# Substitutions in a minibinder against limonene-1,2-epoxide hydrolase

A glycine set within a helix marks the site examined here on bacterial limonene-1,2-epoxide hydrolase, leaving a stretch of backbone with no side chain to cover it. The binder is a 73-residue helical miniprotein.

Target sequence: MSDSKQQVLDFIEAWNRLDYDAIYAAMADDIFYHNIPMEPCVGIDAVRAFFEGSGMGSDGAEWIVHHIVAEGDTVLTERTDKFRINGQWIAIRVMGTFEMREGKIAKWRDYFDLAEFQNQMAAAMGAAAS

Starting binder: SEEEAEEMRKRARKFMRKRIRYLMKQARKMAGKESPEEVRKLLEKQARRIAQFFFGLSEELVEEFFRLFEEAQ

A model of the two together, with the target as the first chain:
């Protein structure tokens, strides 16, 4: 197994433990983090601010890797990322890409259906999506 | 029913206030490092990302979130 593939698997397991110290330690200071339907976060400080503000995964996380492949320092994943939010589990189907540099994540892009997530959020809060 | 709708809005506001509390903690961390203008600018950017991420399909929820966000500042 390539070092980059294992490093990404370790990163995903850090999310499953909600180990934010390990999550941030895996990221480059100049990381480019992009949930594709949204504006990117550039730099580790922006990533910290987003994760802290979102509280995502604070009650629990279960990120399931269905497929993972690597070509050099590029790692591609197919995942289901489950989050416990407001006492309820929701699940996002994700295709994610990671570009590694010197053992750290330099770029991370997640492709997913934002409406699928937002509909689950609306249901969890008892509000219909408009 | 209107009773169910009001209860749902109460749950949504509780969730929103929790997100806003995290944003205010971020602002306090930054206050010793950045000017008040830069803190507010970054905080508003983060609030927009949160609103888009969680509530982007519901104009009502987005409007309510920003109303609560402005009240907290």
């Amino acid at each position: 197994m390539s070092d980059s593939k294992q490093q990404v698997l370790d990163f995903i397991e850090a999310w499953n433990r909600l180990d934010y110290d390990a999550i941030y330690a895996a990221m480059a200071d100049d990381i480019f983090y992009h949930n594709i339907p949204m504006e990117p976060c550039v730099g580790i400080d922006a990533v910290r601010a987003f994760f802290e503000g979102s509280g995502m995964g604070s009650d629990g996380a279960e990120w399931i890797v269905h497929h993972i492949v690597a070509e050099g320092d590029t790692v591609l994943t197919e995942r289901t990322d489950k989050f416990r939010i407001n006492g309820q589990w929701i699940a996002i189907r994700v295709m994610g890409t990671f570009e590694m540099r010197e053992g750290k994540i330099a770029k991370w892009r997640d492709y997913f259906d934002l409406a699928e997530f937002q509909n689950q959020m609306a249901a969890a809060m008892g509000a219909a999506a408009s | 029913s209107e009773e169910e709708a009001e209860e749902m809005r109460k749950r949504a506001r509780k969730f929103m206030r929790k997100r806003i509390r995290y944003l205010m903690k971020q602002a306090r961390k930054m206050a010793g490092k950045e000017s008040p203008e830069e803190v507010r600018k970054l905080l508003e950017k983060q609030a927009r990302r949160i609103a888009q991420f969680f509530f982007g399909l519901s104009e009502e929820l987005v409007e309510e979130f920003f109303r609560l966000f402005e009240e907290a500042q």

All structures and binding outcomes below are computational predictions, untested by experiment. Each design is built from, and compared with, the best sequence so far, called the parent sequence. Substitutions always refer to the binder, and target residues are identified as such.

## 1. R19Y/R49Y

In mutant R19Y/R49Y, predicted target binding is greatly diminished. In the parent sequence, R19 of helix 1 hydrogen-bonds to the backbone of target S54, while R49 of helix 2 does the same at target P40 and lies against target C41 and F50. Rigid tyrosine rings may fit poorly where flexible arginines reached the backbone, but no reliable complex emerges to show which is responsible.

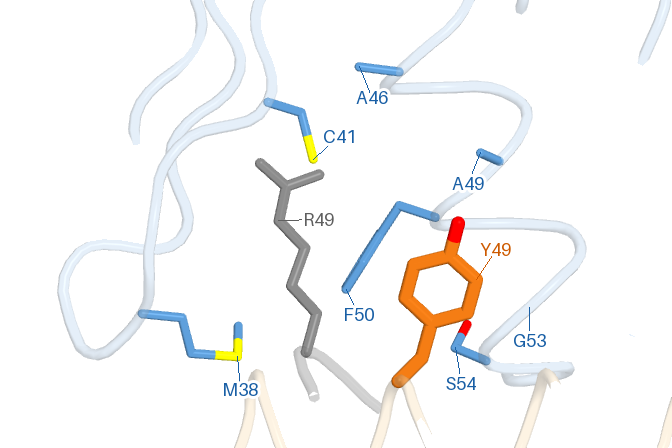
R49Y near target M38, C41 and F50, with the old side chain in gray, the new one in orange and target residues in blue. Here and below, any dashes link polar atoms that lie close in one sampled model; the description keeps to bonds found in a majority of the models.

## 2. I50G/F55I/E59H

When introduced into this binder, I50G/F55I/E59H is predicted to impair binding severely. In helix 2, I50 covers target G53 and F55 rests on target M125; E59 in helix 3 has no lasting partner. The variant cannot be placed with confidence. Glycine removes the cover and tends to destabilize helices, a plausible cause, though not an isolated one.

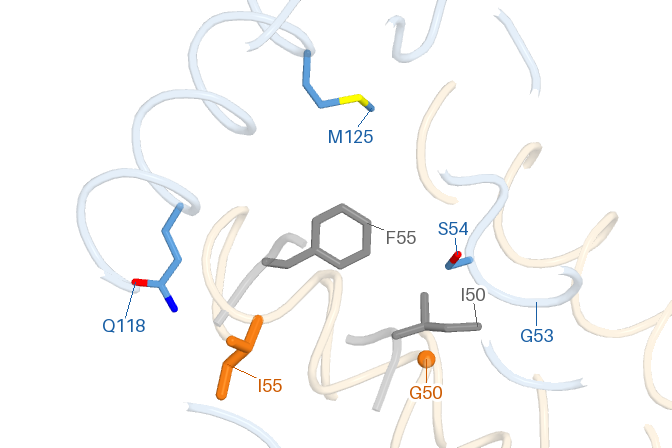
F55I and I50G with target G53, S54, Q118 and M125.

## 3. F15M/Y22N/Q52L

For variant F15M/Y22N/Q52L, computed affinity falls far below that of the parent sequence. F15 normally meets the nonpolar target residues I85, M121 and M125, and Y22 lies over target E52 and G53. Q52 bonds to target Q118 through its backbone, which leucine could also do. Losing both rings from helix 1 may matter more, but the new binding mode is unresolved.

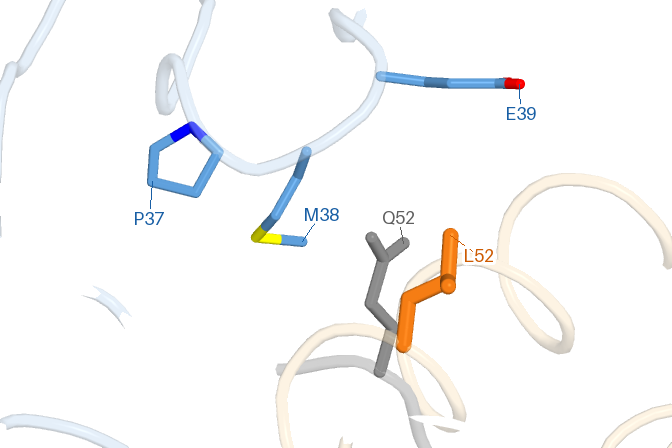
Q52L beside target P37, M38 and E39.

## 4. Y22L/I50T/F54K

The Y22L/I50T/F54K variant shows much poorer predicted binding, with no dependable model of the complex. Y22 and I50 flank target G53 in the parent sequence, and F54 sits against target S54, F117 and M121. Lysine would bring a charge into that largely hydrophobic patch, and threonine would add polarity next to it, so both are suspects.

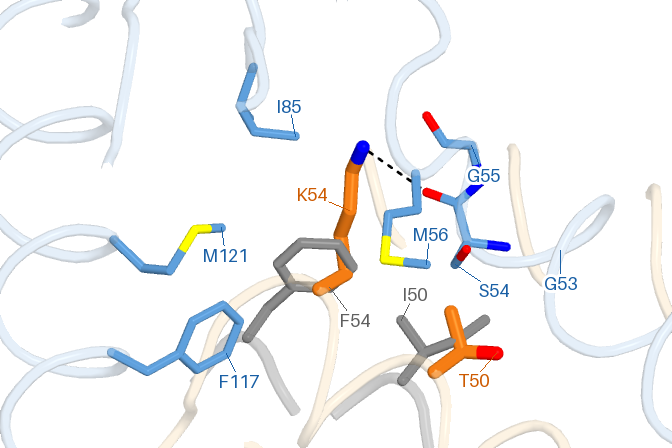
F54K and I50T with target G53, S54, F117 and M121.

## 5. Y22H/F53M/L61N

The Y22H/F53M/L61N variant, built from the parent sequence, is predicted to be the weaker binder. It replaces the ring over target E52 and G53, and the one among target M38, F50, M56 and F117. L61 only grazes target M125, although asparagine there could disturb helix 3. The placement is too uncertain to separate these effects.

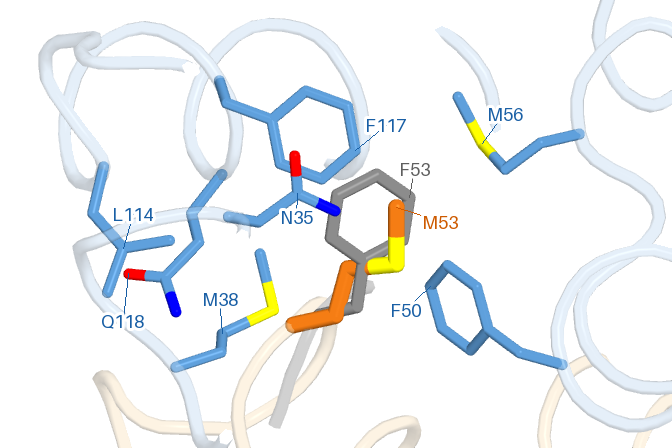
F53M among target M38, F50, M56 and F117.

## 6. F15Q/E59S

The effect of F15Q/E59S on this binder is to lower modelled affinity, and the complex is again poorly defined. Since E59 has no stable target contact, the likelier cause is position 15, where a polar amide replaces the ring that meets target I85, M121 and M125.

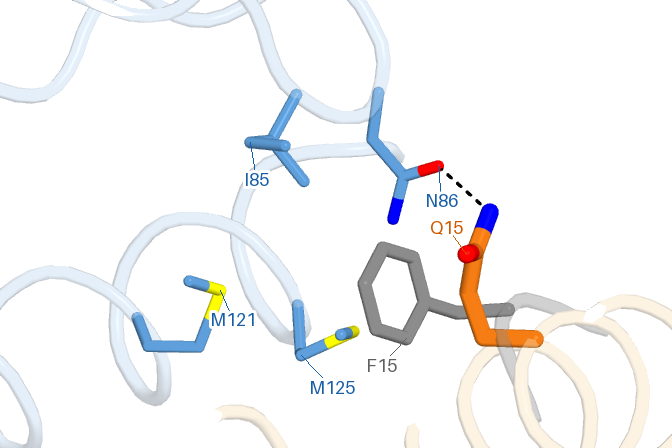
F15Q near target I85, N86, M121 and M125.

## 7. R11N/Q26V

In mutant R11N/Q26V, predicted target binding is greatly enhanced. R11 only brushes target M125 and G126, whereas the shorter N11 hydrogen-bonds to the backbone of target M125 and settles against target A128 and A129. V26 keeps the contact of Q26 with target A49 and adds target E52, which Y22 leaves. Binder E7 and L23 also reach target A129 and G53, respectively, although E34 now lies near the like-charged target D45.

Compact side chains may let helix 1 lie closer to these alanine-bearing surfaces. Both substitutions are carried forward, with their separate contributions unknown.

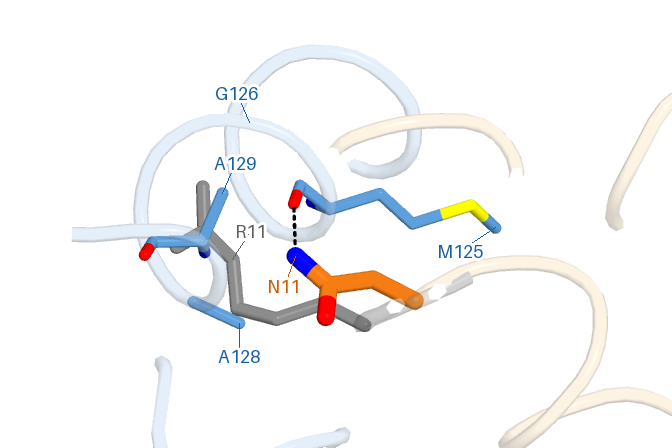
R11N with target M125, G126, A128 and A129.

## 8. K29A/F53E

When introduced into the new parent sequence, K29A/F53E is expected to impair binding severely. Alanine cannot maintain the salt bridge from K29 to target E52. Glutamate puts a charge where F53 lies among target M38, M56, F112, L114 and F117, and burying it would be costly. Either could explain why no credible complex forms in the model.

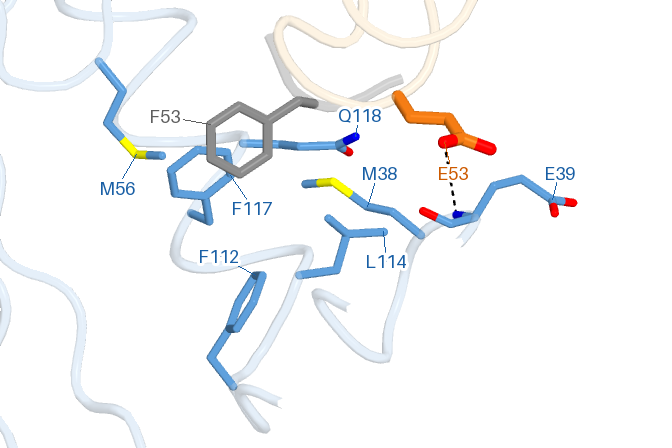
F53E among target M38, M56, F112, L114 and F117.

## 9. K29F/L42I

For variant K29F/L42I, computed affinity drops sharply relative to the parent sequence. F29 gives up the salt bridge to target E52 and finds no steady replacement. In helix 2, L42 rests on target A46 and A49, but I42 only skims the latter. With design 8, this suggests that the positive charge at position 29 is useful.

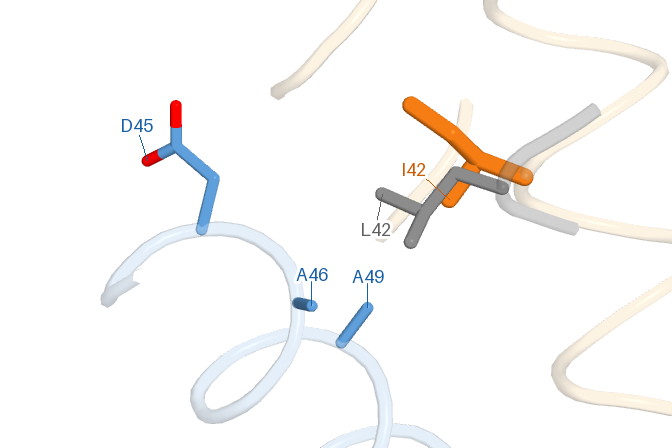
L42I beside target D45, A46 and A49.

## 10. Y22L/K45R

The Y22L/K45R variant shows essentially unchanged predicted binding and is not adopted. Y22 spans target G53, S54 and G55, while L22 touches only target G53. R45 forms a salt bridge with target E39, where K45 had no stable partner. The changes may offset each other, or both may be minor. Leucine is tolerated here, which points toward I50T or F54K in design 4.

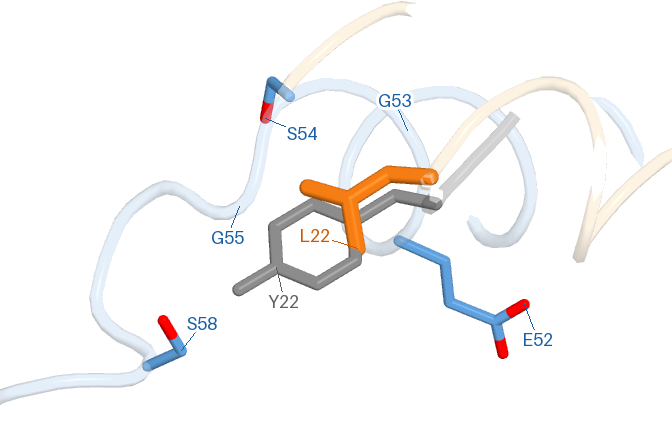
Y22L over target G53, S54 and G55.

## 11. L42I/R49N

Built from the parent sequence, the L42I/R49N variant is predicted to be the stronger binder. R49 hydrogen-bonds to the backbone of target E39 and P40 and touches target M38, C41 and F50. N49 keeps the bond to target E39 and nestles against that residue and target F50, so a short amide appears sufficient for this loop. I42 trades target A49 for D45 while retaining target A46. Binder M30 gains target D45, and F53 gains target I92.

Both substitutions are carried forward. Because design 9 shares L42I, its loss more probably stems from K29F.

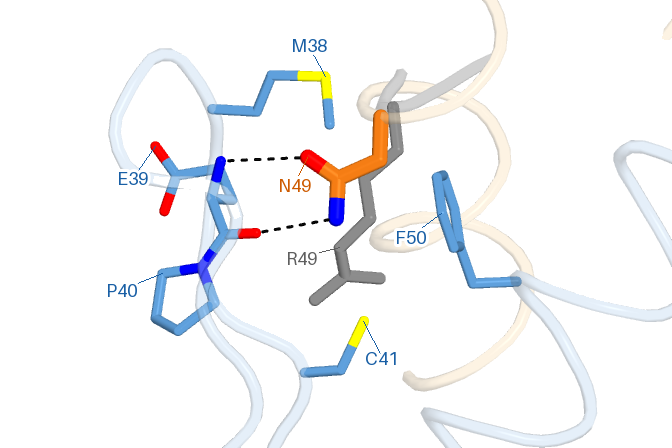
R49N with target M38, E39, P40, C41 and F50.

## 12. F15Y/K33E/F54M

The effect of F15Y/K33E/F54M is to lower modelled affinity. Y15 gains a hydrogen bond to the backbone of target S54 but leaves target M121, and R19 moves its own bond from target S54 to target E52. E33 abolishes the salt bridge from K33 to target D45, and M54 lacks the contact of F54 with target F117. The new bond apparently does not repay these losses.

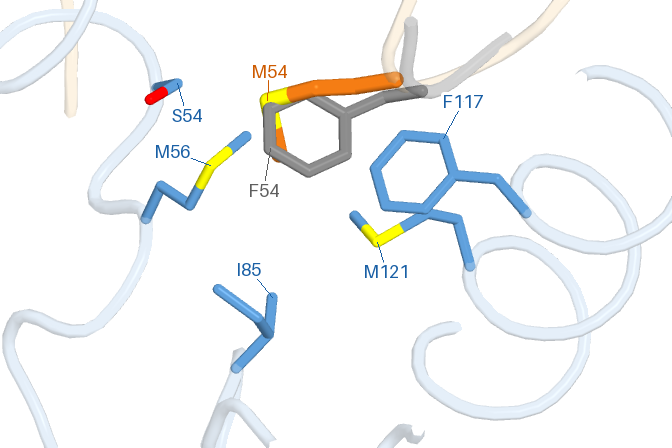
F54M with target S54, F117 and M121.

## 13. R19M/L57F

In mutant R19M/L57F, predicted target binding is roughly preserved. M19 still rests on target S54 but cannot make the arginine's backbone hydrogen bond. In the loop after helix 2, F57 keeps target Q118 and exchanges target N119 for M121 and A122. Either the bond is dispensable or added nonpolar contact makes up for it. The parent sequence is retained.

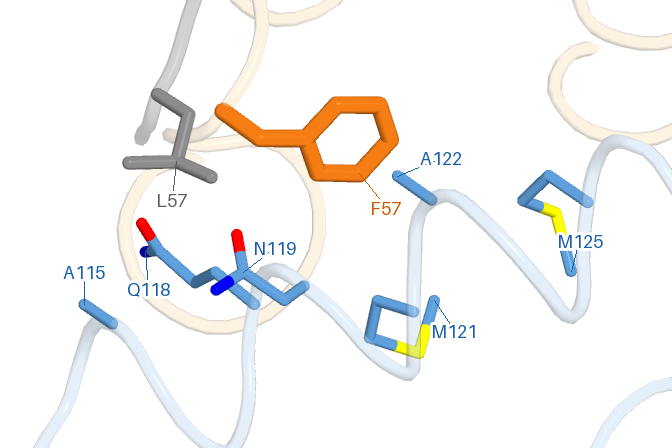
L57F beside target Q118, N119, M121 and A122.

## 14. F15A/L57I

When introduced into this binder, F15A/L57I impairs predicted binding. A15 reaches only target M125, abandoning target I85, N86 and M121. I57 moves from target Q118 and N119 to target A122. Methionine, glutamine, tyrosine and alanine at position 15 all accompany losses, suggesting that phenylalanine best fills this patch, although none is tested alone.

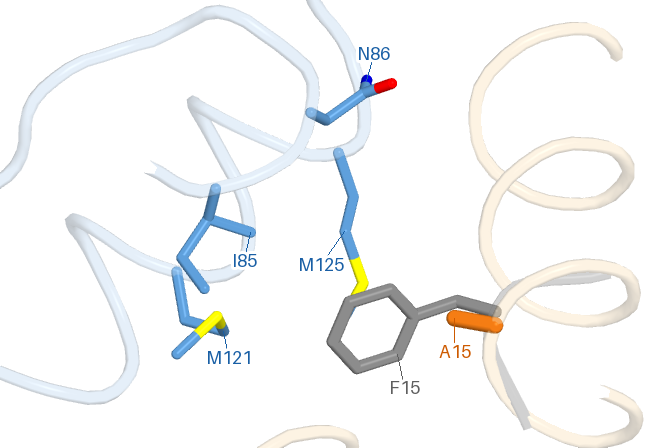
F15A with target I85, N86, M121 and M125.

## 15. L23F/Q52V/F53E

For variant L23F/Q52V/F53E, computed affinity is far below that of the parent sequence, and no trustworthy complex is obtained. As in design 8, glutamate replaces a ring in the hydrophobic pocket around target M38, M56 and F117, the likeliest common cause. Phenylalanine might also crowd target G53, which L23 covers. Valine might strain helix 2 where the Q52 backbone bonds to target Q118.

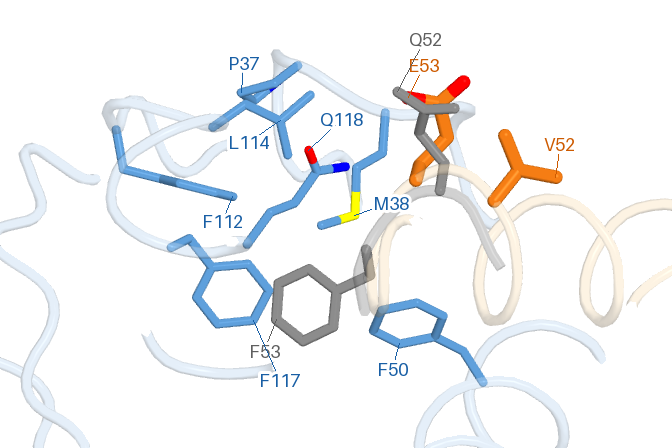
F53E and Q52V near target M38, F50, F117 and Q118.

## 16. I42Y/L57T

The I42Y/L57T variant shows much poorer predicted binding. Y42 loses the contacts of I42 with target D45 and A46. T57 keeps target Q118 and N119, adds target A115 and hydrogen-bonds to target N119. However, the binder shifts, and N11 loses its bond to target M125. The tyrosine may be too bulky for its position, but the contacts do not reveal which substitution drives the movement.

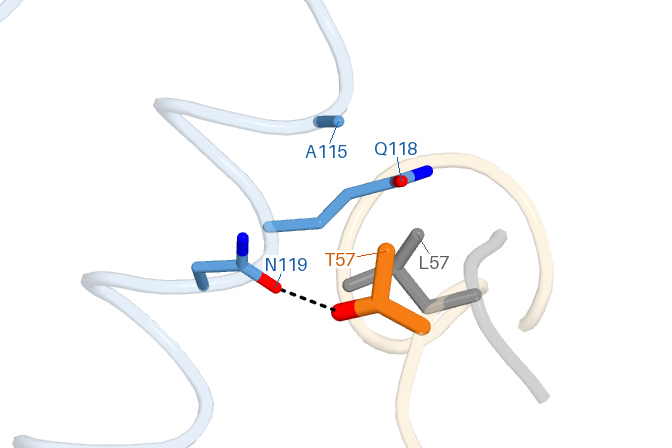
L57T with target A115, Q118 and N119.

## 17. N11T/F54M

The N11T/F54M variant, built from the parent sequence, is expected to be the weaker binder. T11 touches target M125 and A129 but lacks the backbone hydrogen bond of N11. M54 turns from target M121 toward target M38, F50 and M56, and F15 also loses target M121. Both designs containing F54M fare worse, so the ring may matter here, as may the lost bond.

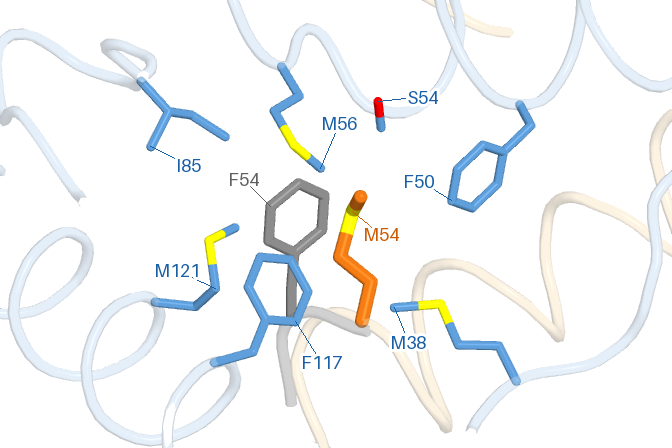
F54M among target M38, F50, M56, F117 and M121.

## 18. M30I/E34Y/F53M

The effect of M30I/E34Y/F53M is to raise modelled affinity, and all three are kept. In the loop after helix 1, Y34 replaces a carboxylate close to target D45 with a side chain that lies against that aspartate and hydrogen-bonds to it. I30 touches target D45 as M30 did, while I42 leaves it. M53 retains target M38, F50, M56 and F117 but gives up target I92, F112 and L114.

Relief of charge repulsion is a plausible source of the gain. F53M also appears in the weaker design 5, so methionine is best regarded as tolerated in this setting.

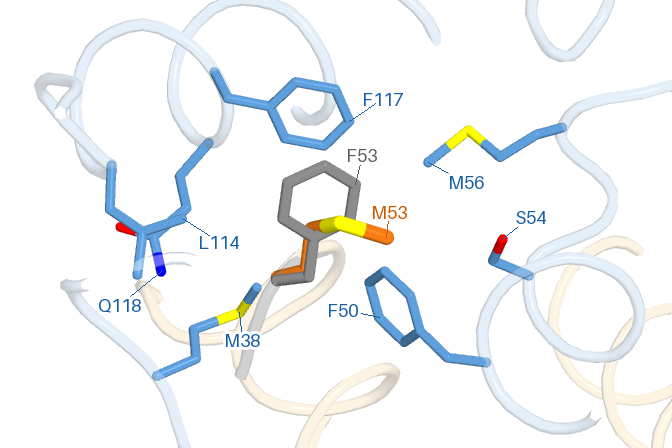
F53M with target M38, F50, M56 and F117.

## The resulting binder

Design 18 is the best overall. It carries R11N/Q26V/M30I/E34Y/L42I/R49N/F53M, has a confidently modelled interface and is predicted to bind far better than the starting binder.

Final sequence: SEEEAEEMRKNARKFMRKRIRYLMKVARKIAGKYSPEEVRKILEKQARNIAQMFFGLSEELVEEFFRLFEEAQ

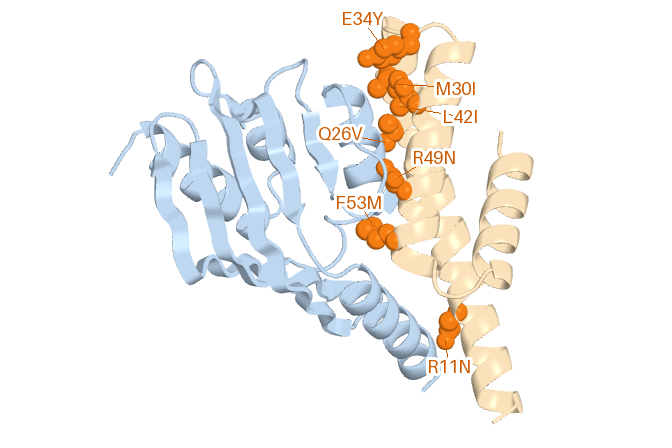
The whole final complex, with the target in pale blue, the binder in pale orange and side chains that differ from the start as orange spheres.

## What the predictions favor

Because substitutions are always combined, preferences at single positions remain inferences. The predictions favor a hydrophobic center: phenylalanine at binder position 15 against target I85, M121 and M125, phenylalanine at 54 against target F117 and M121, and methionine or phenylalanine at 53 among target M38, F50, M56 and F117. Nonpolar L23 and I50 cover target G53, V26 meets target A49, and F55 rests on target M125. Position 22 appears to accept tyrosine or leucine, and position 57 leucine or phenylalanine.

Around this center, the models favor asparagine at binder positions 11 and 49, short enough to sit close to the backbone of target M125 and E39. The acidic edge of the site suits positive charges and hydrogen-bond donors, with K29 facing target E52, and K33 and Y34 facing target D45.

The predictions argue against charges at binder positions 53 and 54, smaller or more polar residues at 15 and 50, removal of the lysine at 29, and acidic residues near target D45. Tyrosine at 42 or 49 is also suspect, and a new hydrogen bond is unlikely to help when established contacts are lost along with it.